The binder covers a largely helical face of its target, a four helix bundle protein from a Gemmatimonadaceae bacterium. Aromatic and aliphatic side chains lie along this face, interspersed with arginines and a few other polar residues.

Target sequence: MRYWGVHNFRKLTVWDRSRVFAQEVYVLTARVVRPEQRVVSAQLRRSALSIPANIAEGCGKASRAETVRYLEIACGSVAESEHHLQMAADLVILPSASCATLAEEASQLRKMLRALIARLPK

The starting design is a 65-residue minibinder: SSSEAEEELLDEIRRIFDGAKNFLDAFDKVAADPDLLSRYSPEAVFRAFTQVWGDVLEARQRRES

All structures here are models, and every effect on binding is a computed estimate that no experiment has checked. The binder meets the target mainly through its second and fourth helices. Each variant is made from, and compared with, the best design so far.

How does F27M/L37M compare with the starting design?

Prediction: It underperforms in silico and is set aside. Binder F27, in the second helix, lies against target Y26, R45 and L49, while L37, in the third, only grazes target Y26 and A30. Flexible methionine may fill the ring's place poorly, but the variant cannot be placed reliably on the target, so its contacts are unknown.

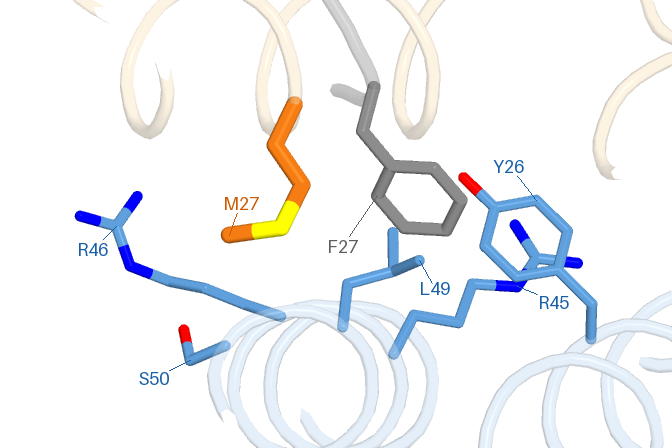
F27M near target Y26, R45 and L49, with the old side chain gray, the new one orange and target residues blue. These views use one predicted model apiece and draw its polar contacts as dashes; the discussion ignores those that don't recur across predictions.

What does F23L/A31L/E64Y do?

Prediction: It is expected to reduce affinity and is dropped. Binder F23 rests on target L49 and A53, A31 sits against target Y26, and E64 is at the fringe near target R2. Leucine could crowd the space beside Y26, though an uncertain binding mode and simultaneous mutations leave the cause open.

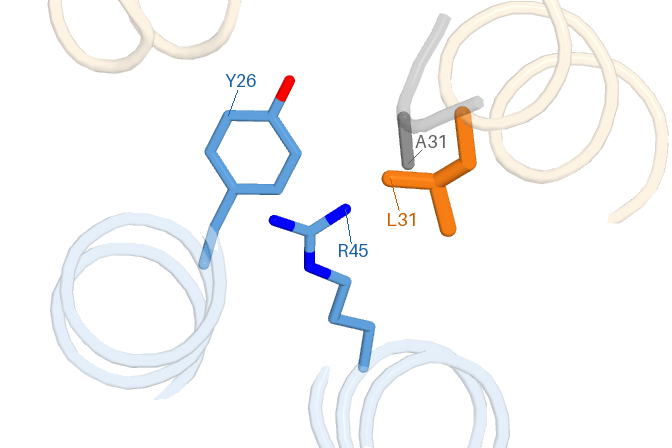
A31L beside target Y26 and R45.

How does L24E/F46E/L57Y fare?

Prediction: This is a poorer predicted binder, and it is not kept. Binder F46, in the fourth helix, nestles among target A22, Q23, Y26 and L49. Binder L57 meets target F9, and L24 skims target R46 and S50. No dependable complex emerges, but burying a charge where F46 sits is a plausible cost.

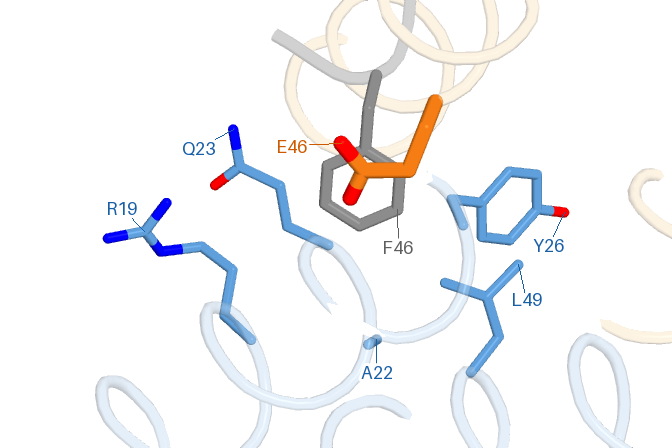
F46E among target A22, Q23, Y26 and L49.

What happens with F46M/Q61L?

Prediction: Computed binding is about unchanged, and the starting design stays. Methionine preserves the nonpolar character of binder position 46, and Q61 has only a marginal contact with target H7 to lose. That may explain the tolerance, although the variant's placement is too uncertain to tell.

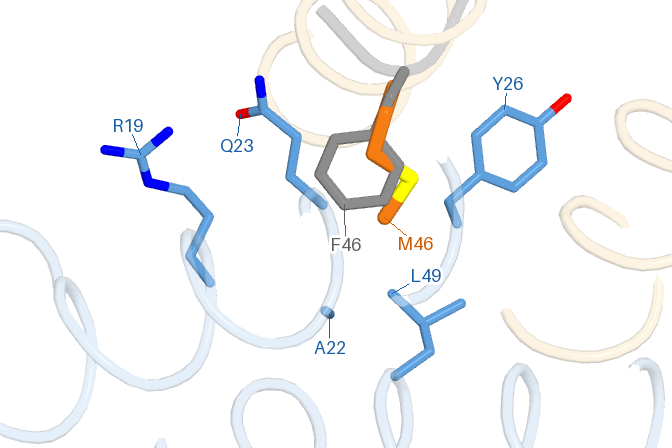
F46M with target A22, Q23, Y26 and L49.

What is the effect of D28E/E43M/F46N?

Prediction: The variant is predicted to bind worse and is discarded. Binder D28 forms a salt bridge with target R46, and E43 leans on target V27. Glutamate keeps the charge at 28 but changes its reach, while asparagine puts a small polar group in place of the F46 ring. Either could hurt, and the model gives no trustworthy arrangement to inspect.

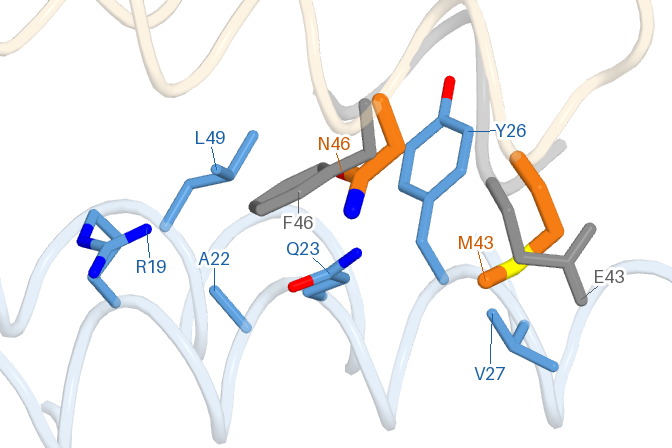
F46N and E43M near target A22, Q23, Y26 and V27.

How does L24F/L37N/L57V compare?

Prediction: It outperforms the starting design in silico by a wide margin, and all three mutations are carried forward. Where binder L24 only brushes target R46 and S50, F24 lies firmly against them. V57 retains the contact with target F9, and N37 remains peripheral. Elsewhere, binder W53 gains target W15 and A56, and Q61 hydrogen bonds to the backbone of target A56.

A flat ring suits an arginine side chain, and the shorter valine may let the fourth helix settle closer. Neither mutation is tested alone, so the credit is shared.

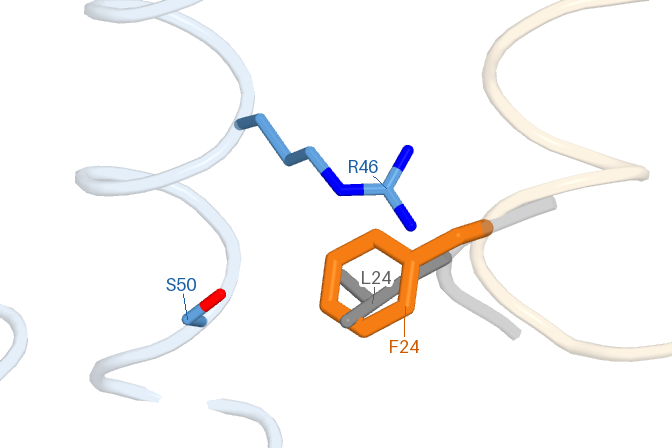
L24F beside target R46 and S50.

What does F27L do on its own?

Prediction: It is expected to enhance affinity and joins the best design so far. Leucine touches the same target residues as phenylalanine: Y26, R45 and L49. Binder A31 now rests against target Y26 and R45, suggesting that the smaller side chain lets the second helix seat more snugly. The gain comes even though binder T50, Q51 and W53 lose contacts with target R19, R10 and W15, respectively.

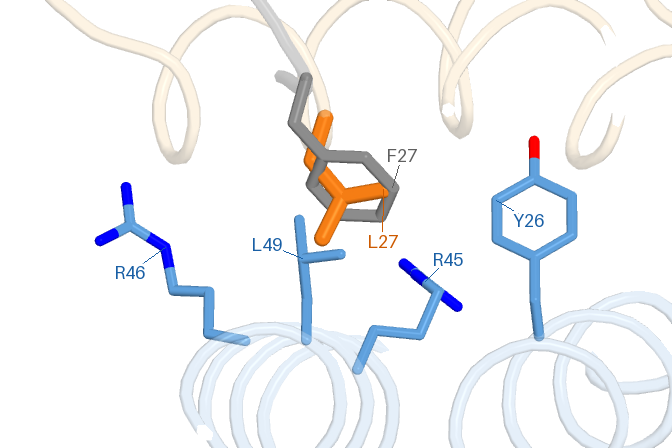
F27L among target Y26, R45 and L49.

How does F24Y/D28S/F49R fare?

Prediction: It is predicted to bind much worse and is set aside. Serine cannot form the salt bridge from binder D28 to target R46. Arginine replaces binder F49, which covers target L49, putting a positive charge by a nonpolar spot on an arginine-rich face. The ring at binder 24 also gains a hydroxyl. These are possible costs only, since the variant has no well-defined binding mode.

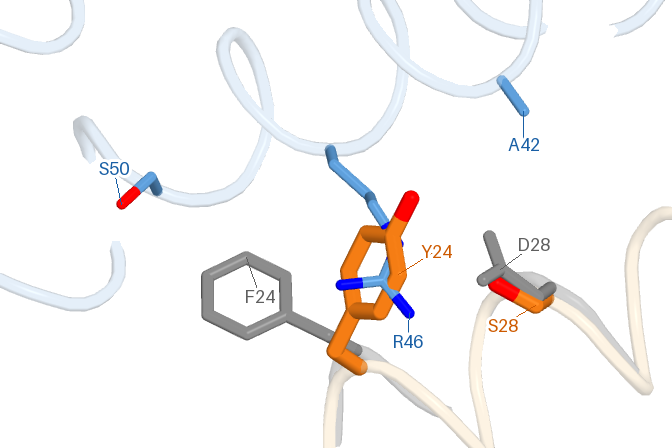
F24Y and D28S laid onto the earlier design's pose, with target A42, R46 and S50.

What happens with F23A/W53H?

Prediction: This is a better predicted binder, and both mutations are kept. Binder F23 lies on target L49 and A53, and W53 on target P52 and A53. Their replacements make only glancing contacts, A23 with target L49 and H53 with target L49 and A53. Meanwhile, binder F24 takes up contact with target L49 as F46 loses it, and T50 regains target R19. Removing the bulky rings may give their neighbours room to fit.

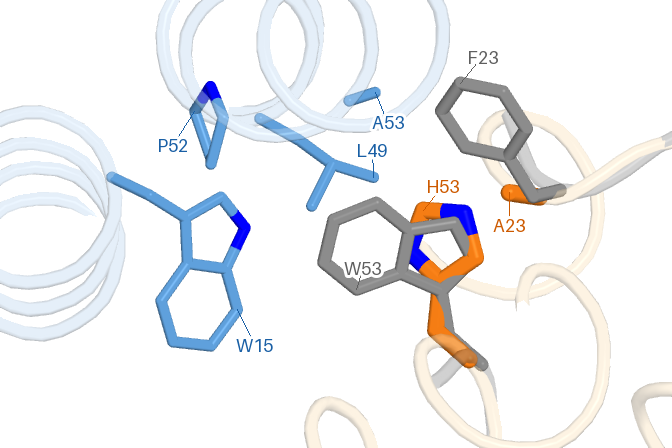
W53H and F23A near target L49, P52 and A53.

What is the effect of F46L alone?

Prediction: It underperforms badly in silico, so F46 stays. Leucine still reaches target A22 and Q23, but trades target Y26 for L49. Binder F24 also moves, leaving target R46, L49 and S50 for A53, N54 and E57. The F46 ring, through its contact with Y26, appears to help hold the whole binder in register.

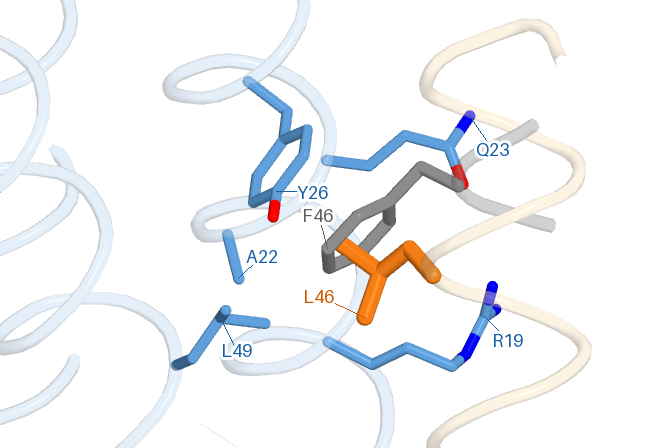
F46L among target A22, Q23, Y26 and L49.

What does V30W do?

Prediction: It is expected to reduce affinity sharply and is dropped. Binder V30, in the second helix, is only just within reach of target Y26. Tryptophan may be too large for this spot or may disturb the binder's own core; the model cannot settle on a complex that would show which.

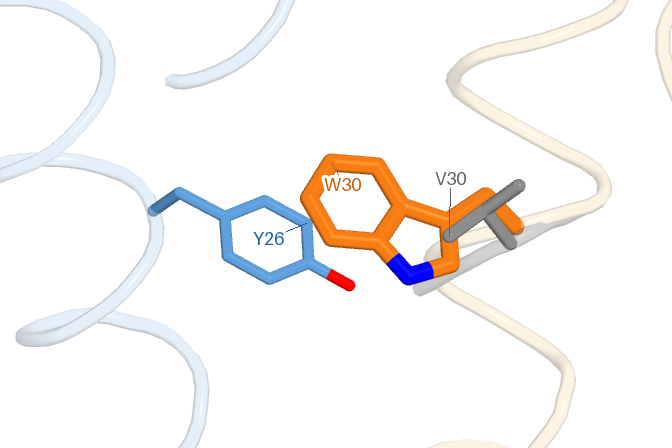
V30W laid onto the earlier design's pose, beside target Y26.

How does F24Y/P42A compare?

Prediction: It is a far poorer predicted binder and is not kept. Binder Y24 retains the ring's contacts with target R46, L49 and S50 and adds a hydrogen bond to S50. Binder P42 touches target Y26, V27 and A30, whereas alanine no longer reaches A30. Losing proline's fit and rigidity, or partly burying a hydroxyl, could outweigh the new bond, but these small contact changes do not explain so large a drop.

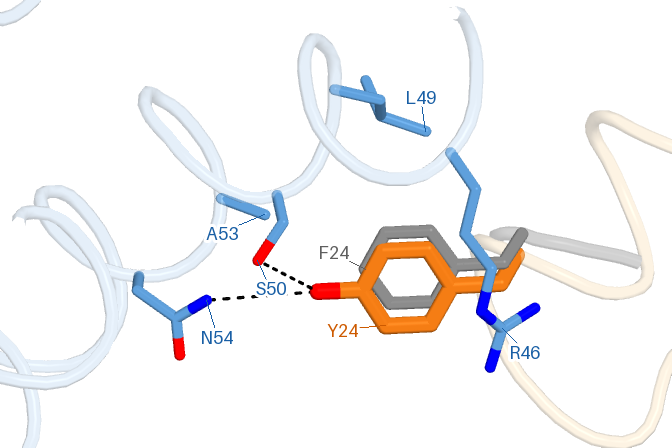
F24Y with target R46, L49 and S50.

How does L27M/V45L/F46H fare?

Prediction: The variant is predicted to bind far worse and is discarded. Binder L27, V45 and F46 all touch target Y26. The mutations put longer side chains at 27 and 45 and a more polar ring at 46, which probably upsets the close fit around that tyrosine. The new contacts cannot be read with any confidence.

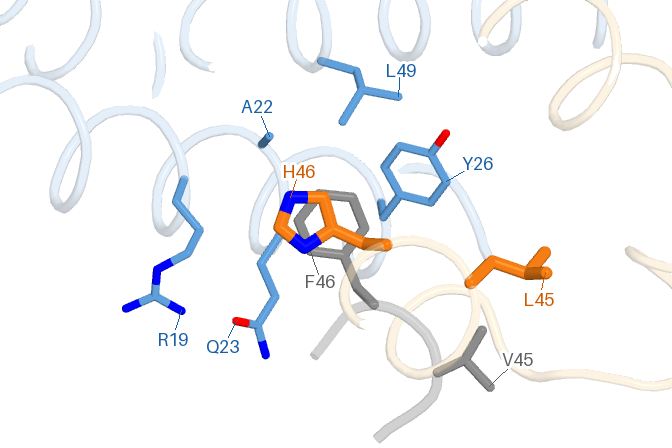
F46H and V45L near target A22, Q23 and Y26.

What happens with F24H/D25H/V45I?

Prediction: It underperforms heavily in silico, leaving the best design so far in place. Histidine offers less nonpolar surface than binder F24 to target R46, L49 and S50. D25H removes a negative charge on the outskirts of target R46, and V45I adds bulk against target Y26. With the binding mode unresolved, none can be singled out.

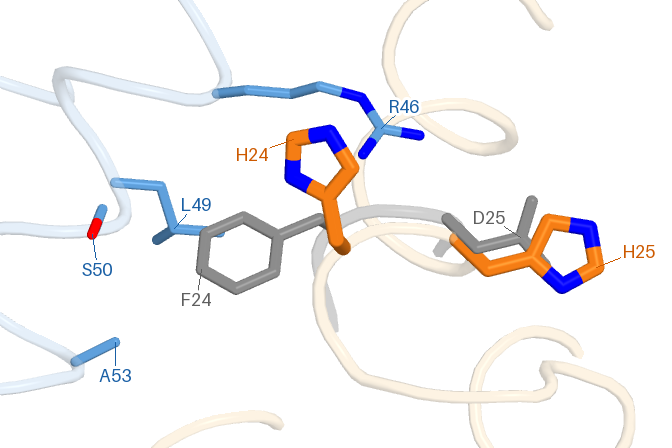
F24H and D25H laid onto the earlier design's pose, near target R46, L49 and S50.

What is the effect of F24D/Q61R?

Prediction: A large reduction in affinity is expected, and the variant is set aside. Aspartate might pair with target R46, but it gives up the broad surface of binder F24. Binder Q61 hydrogen bonds to the backbone of target A56 and rests on target G60, a fit arginine may not reproduce. The variant finds no convincing position on the target.

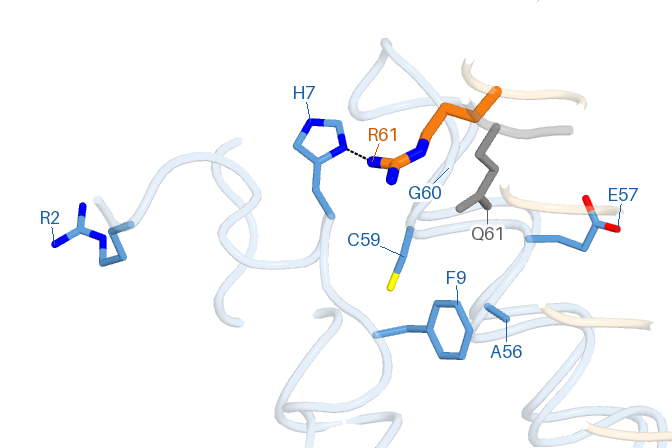
Q61R near target A56, E57 and G60.

How does F24D/L27F compare?

Prediction: It is a much poorer predicted binder and is dropped. Binder D24 only grazes target R46 and S50, with no salt bridge, and loses target L49. F27 keeps target Y26 and L49 but exchanges R45 for R46. Binder A31 comes away from target Y26 and R45, and P42 from Y26.

New contacts from binder F46 to target L49, and from H53 to target E57, including a hydrogen bond, do not compensate. The loss at A31 mirrors the gain seen with F27L, supporting the idea that a ring at 27 props the helix away.

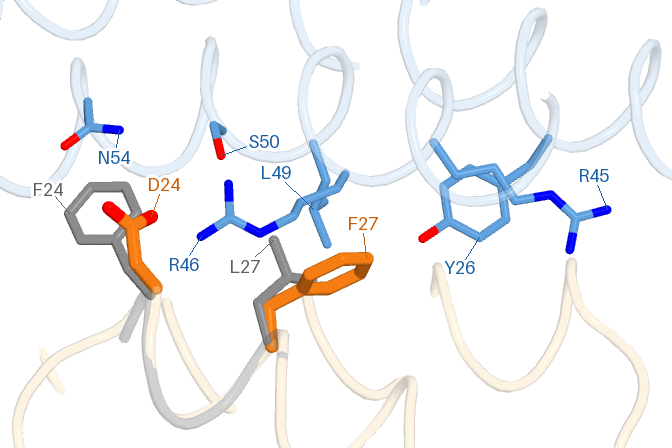
L27F and F24D near target Y26, R45, R46 and L49, with the old binder laid onto the new pose.

What does A23V do?

Prediction: Modelled binding stays about level, and A23 is retained. Like alanine, valine at binder position 23 makes only faint contact with target L49, so the added carbons seem neither to fill useful space nor to clash.

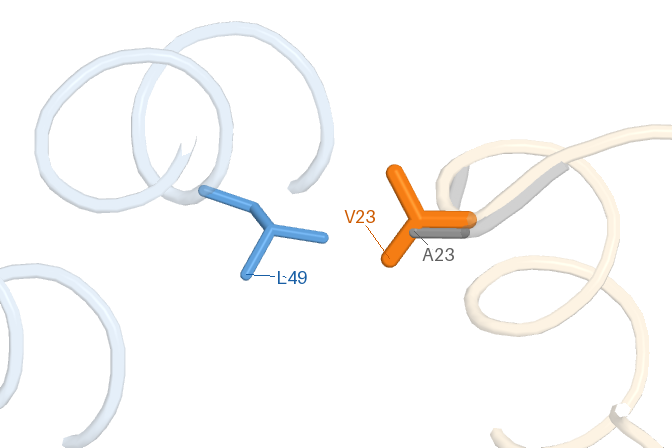
A23V beside target L49.

How does T50S/G54A fare?

Prediction: It is predicted to bind better, and both mutations are carried forward. Binder T50 touches target W15 and R19, while serine keeps only R19. Binder G54 scarcely reaches target F9 and R10, but alanine sets its methyl group against target F9 and W15. Binder H53 also settles onto target L49. Alanine may fill a small gap and steady the helix, though its effect cannot be separated from serine's.

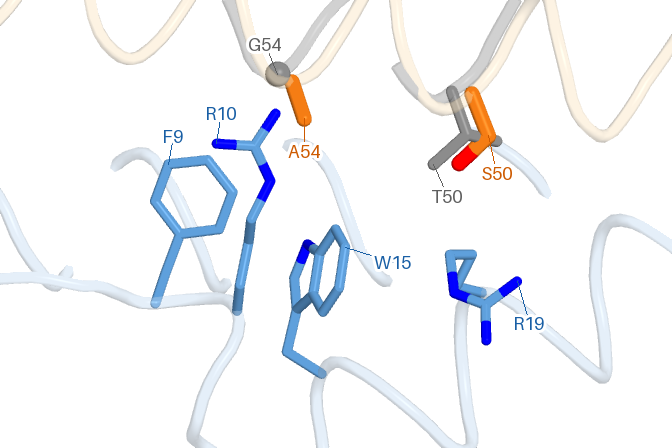
G54A and T50S with target F9, R10, W15 and R19.

This variant is the best design overall. It carries F23A/L24F/F27L/L37N/T50S/W53H/G54A/L57V, has a confidently modelled interface and is predicted to bind far better than the starting design.

Final sequence: SSSEAEEELLDEIRRIFDGAKNAFDALDKVAADPDLNSRYSPEAVFRAFSQVHADVVEARQRRES

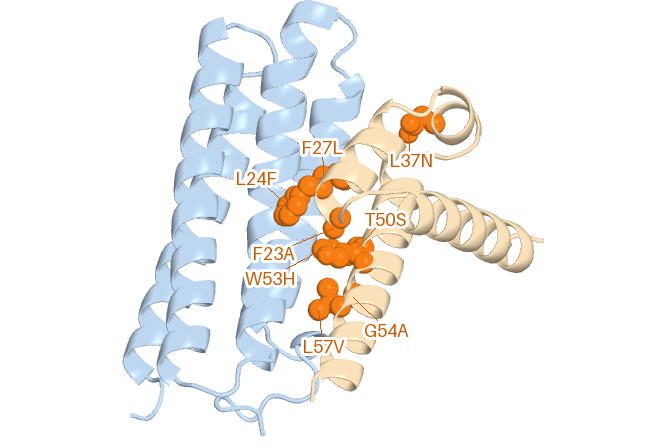
The whole final complex, with the target pale blue, the binder pale orange and side chains that differ from the start as orange spheres.

For this target, the predictions favor a close nonpolar fit around its Y26 and L49. Binder F46 supplies a ring against target A22, Q23 and Y26, and binder F24 supplies another across target R46, L49 and S50. Leucine is preferred to phenylalanine at binder 27, with compact A31, P42 and V45 completing the cover of target Y26, and binder F49 lying on target L49.

Elsewhere the favored combinations use modest side chains: alanine or valine at binder 23, serine at 50, histidine at 53, and alanine at 54 and valine at 57 against target F9. Polar contacts border this core. Binder D28 pairs with target R46, D55 and E58 with target R10, and R60 with target E57, while binder Q61 bonds to the backbone of target A56. None of these is tested in isolation.

The clearest changes to avoid are leucine at binder 46 and tryptophan at 30. Every variant with a polar or charged residue at 24 or 46, including tyrosine at 24, is also predicted to bind worse, though always alongside other mutations.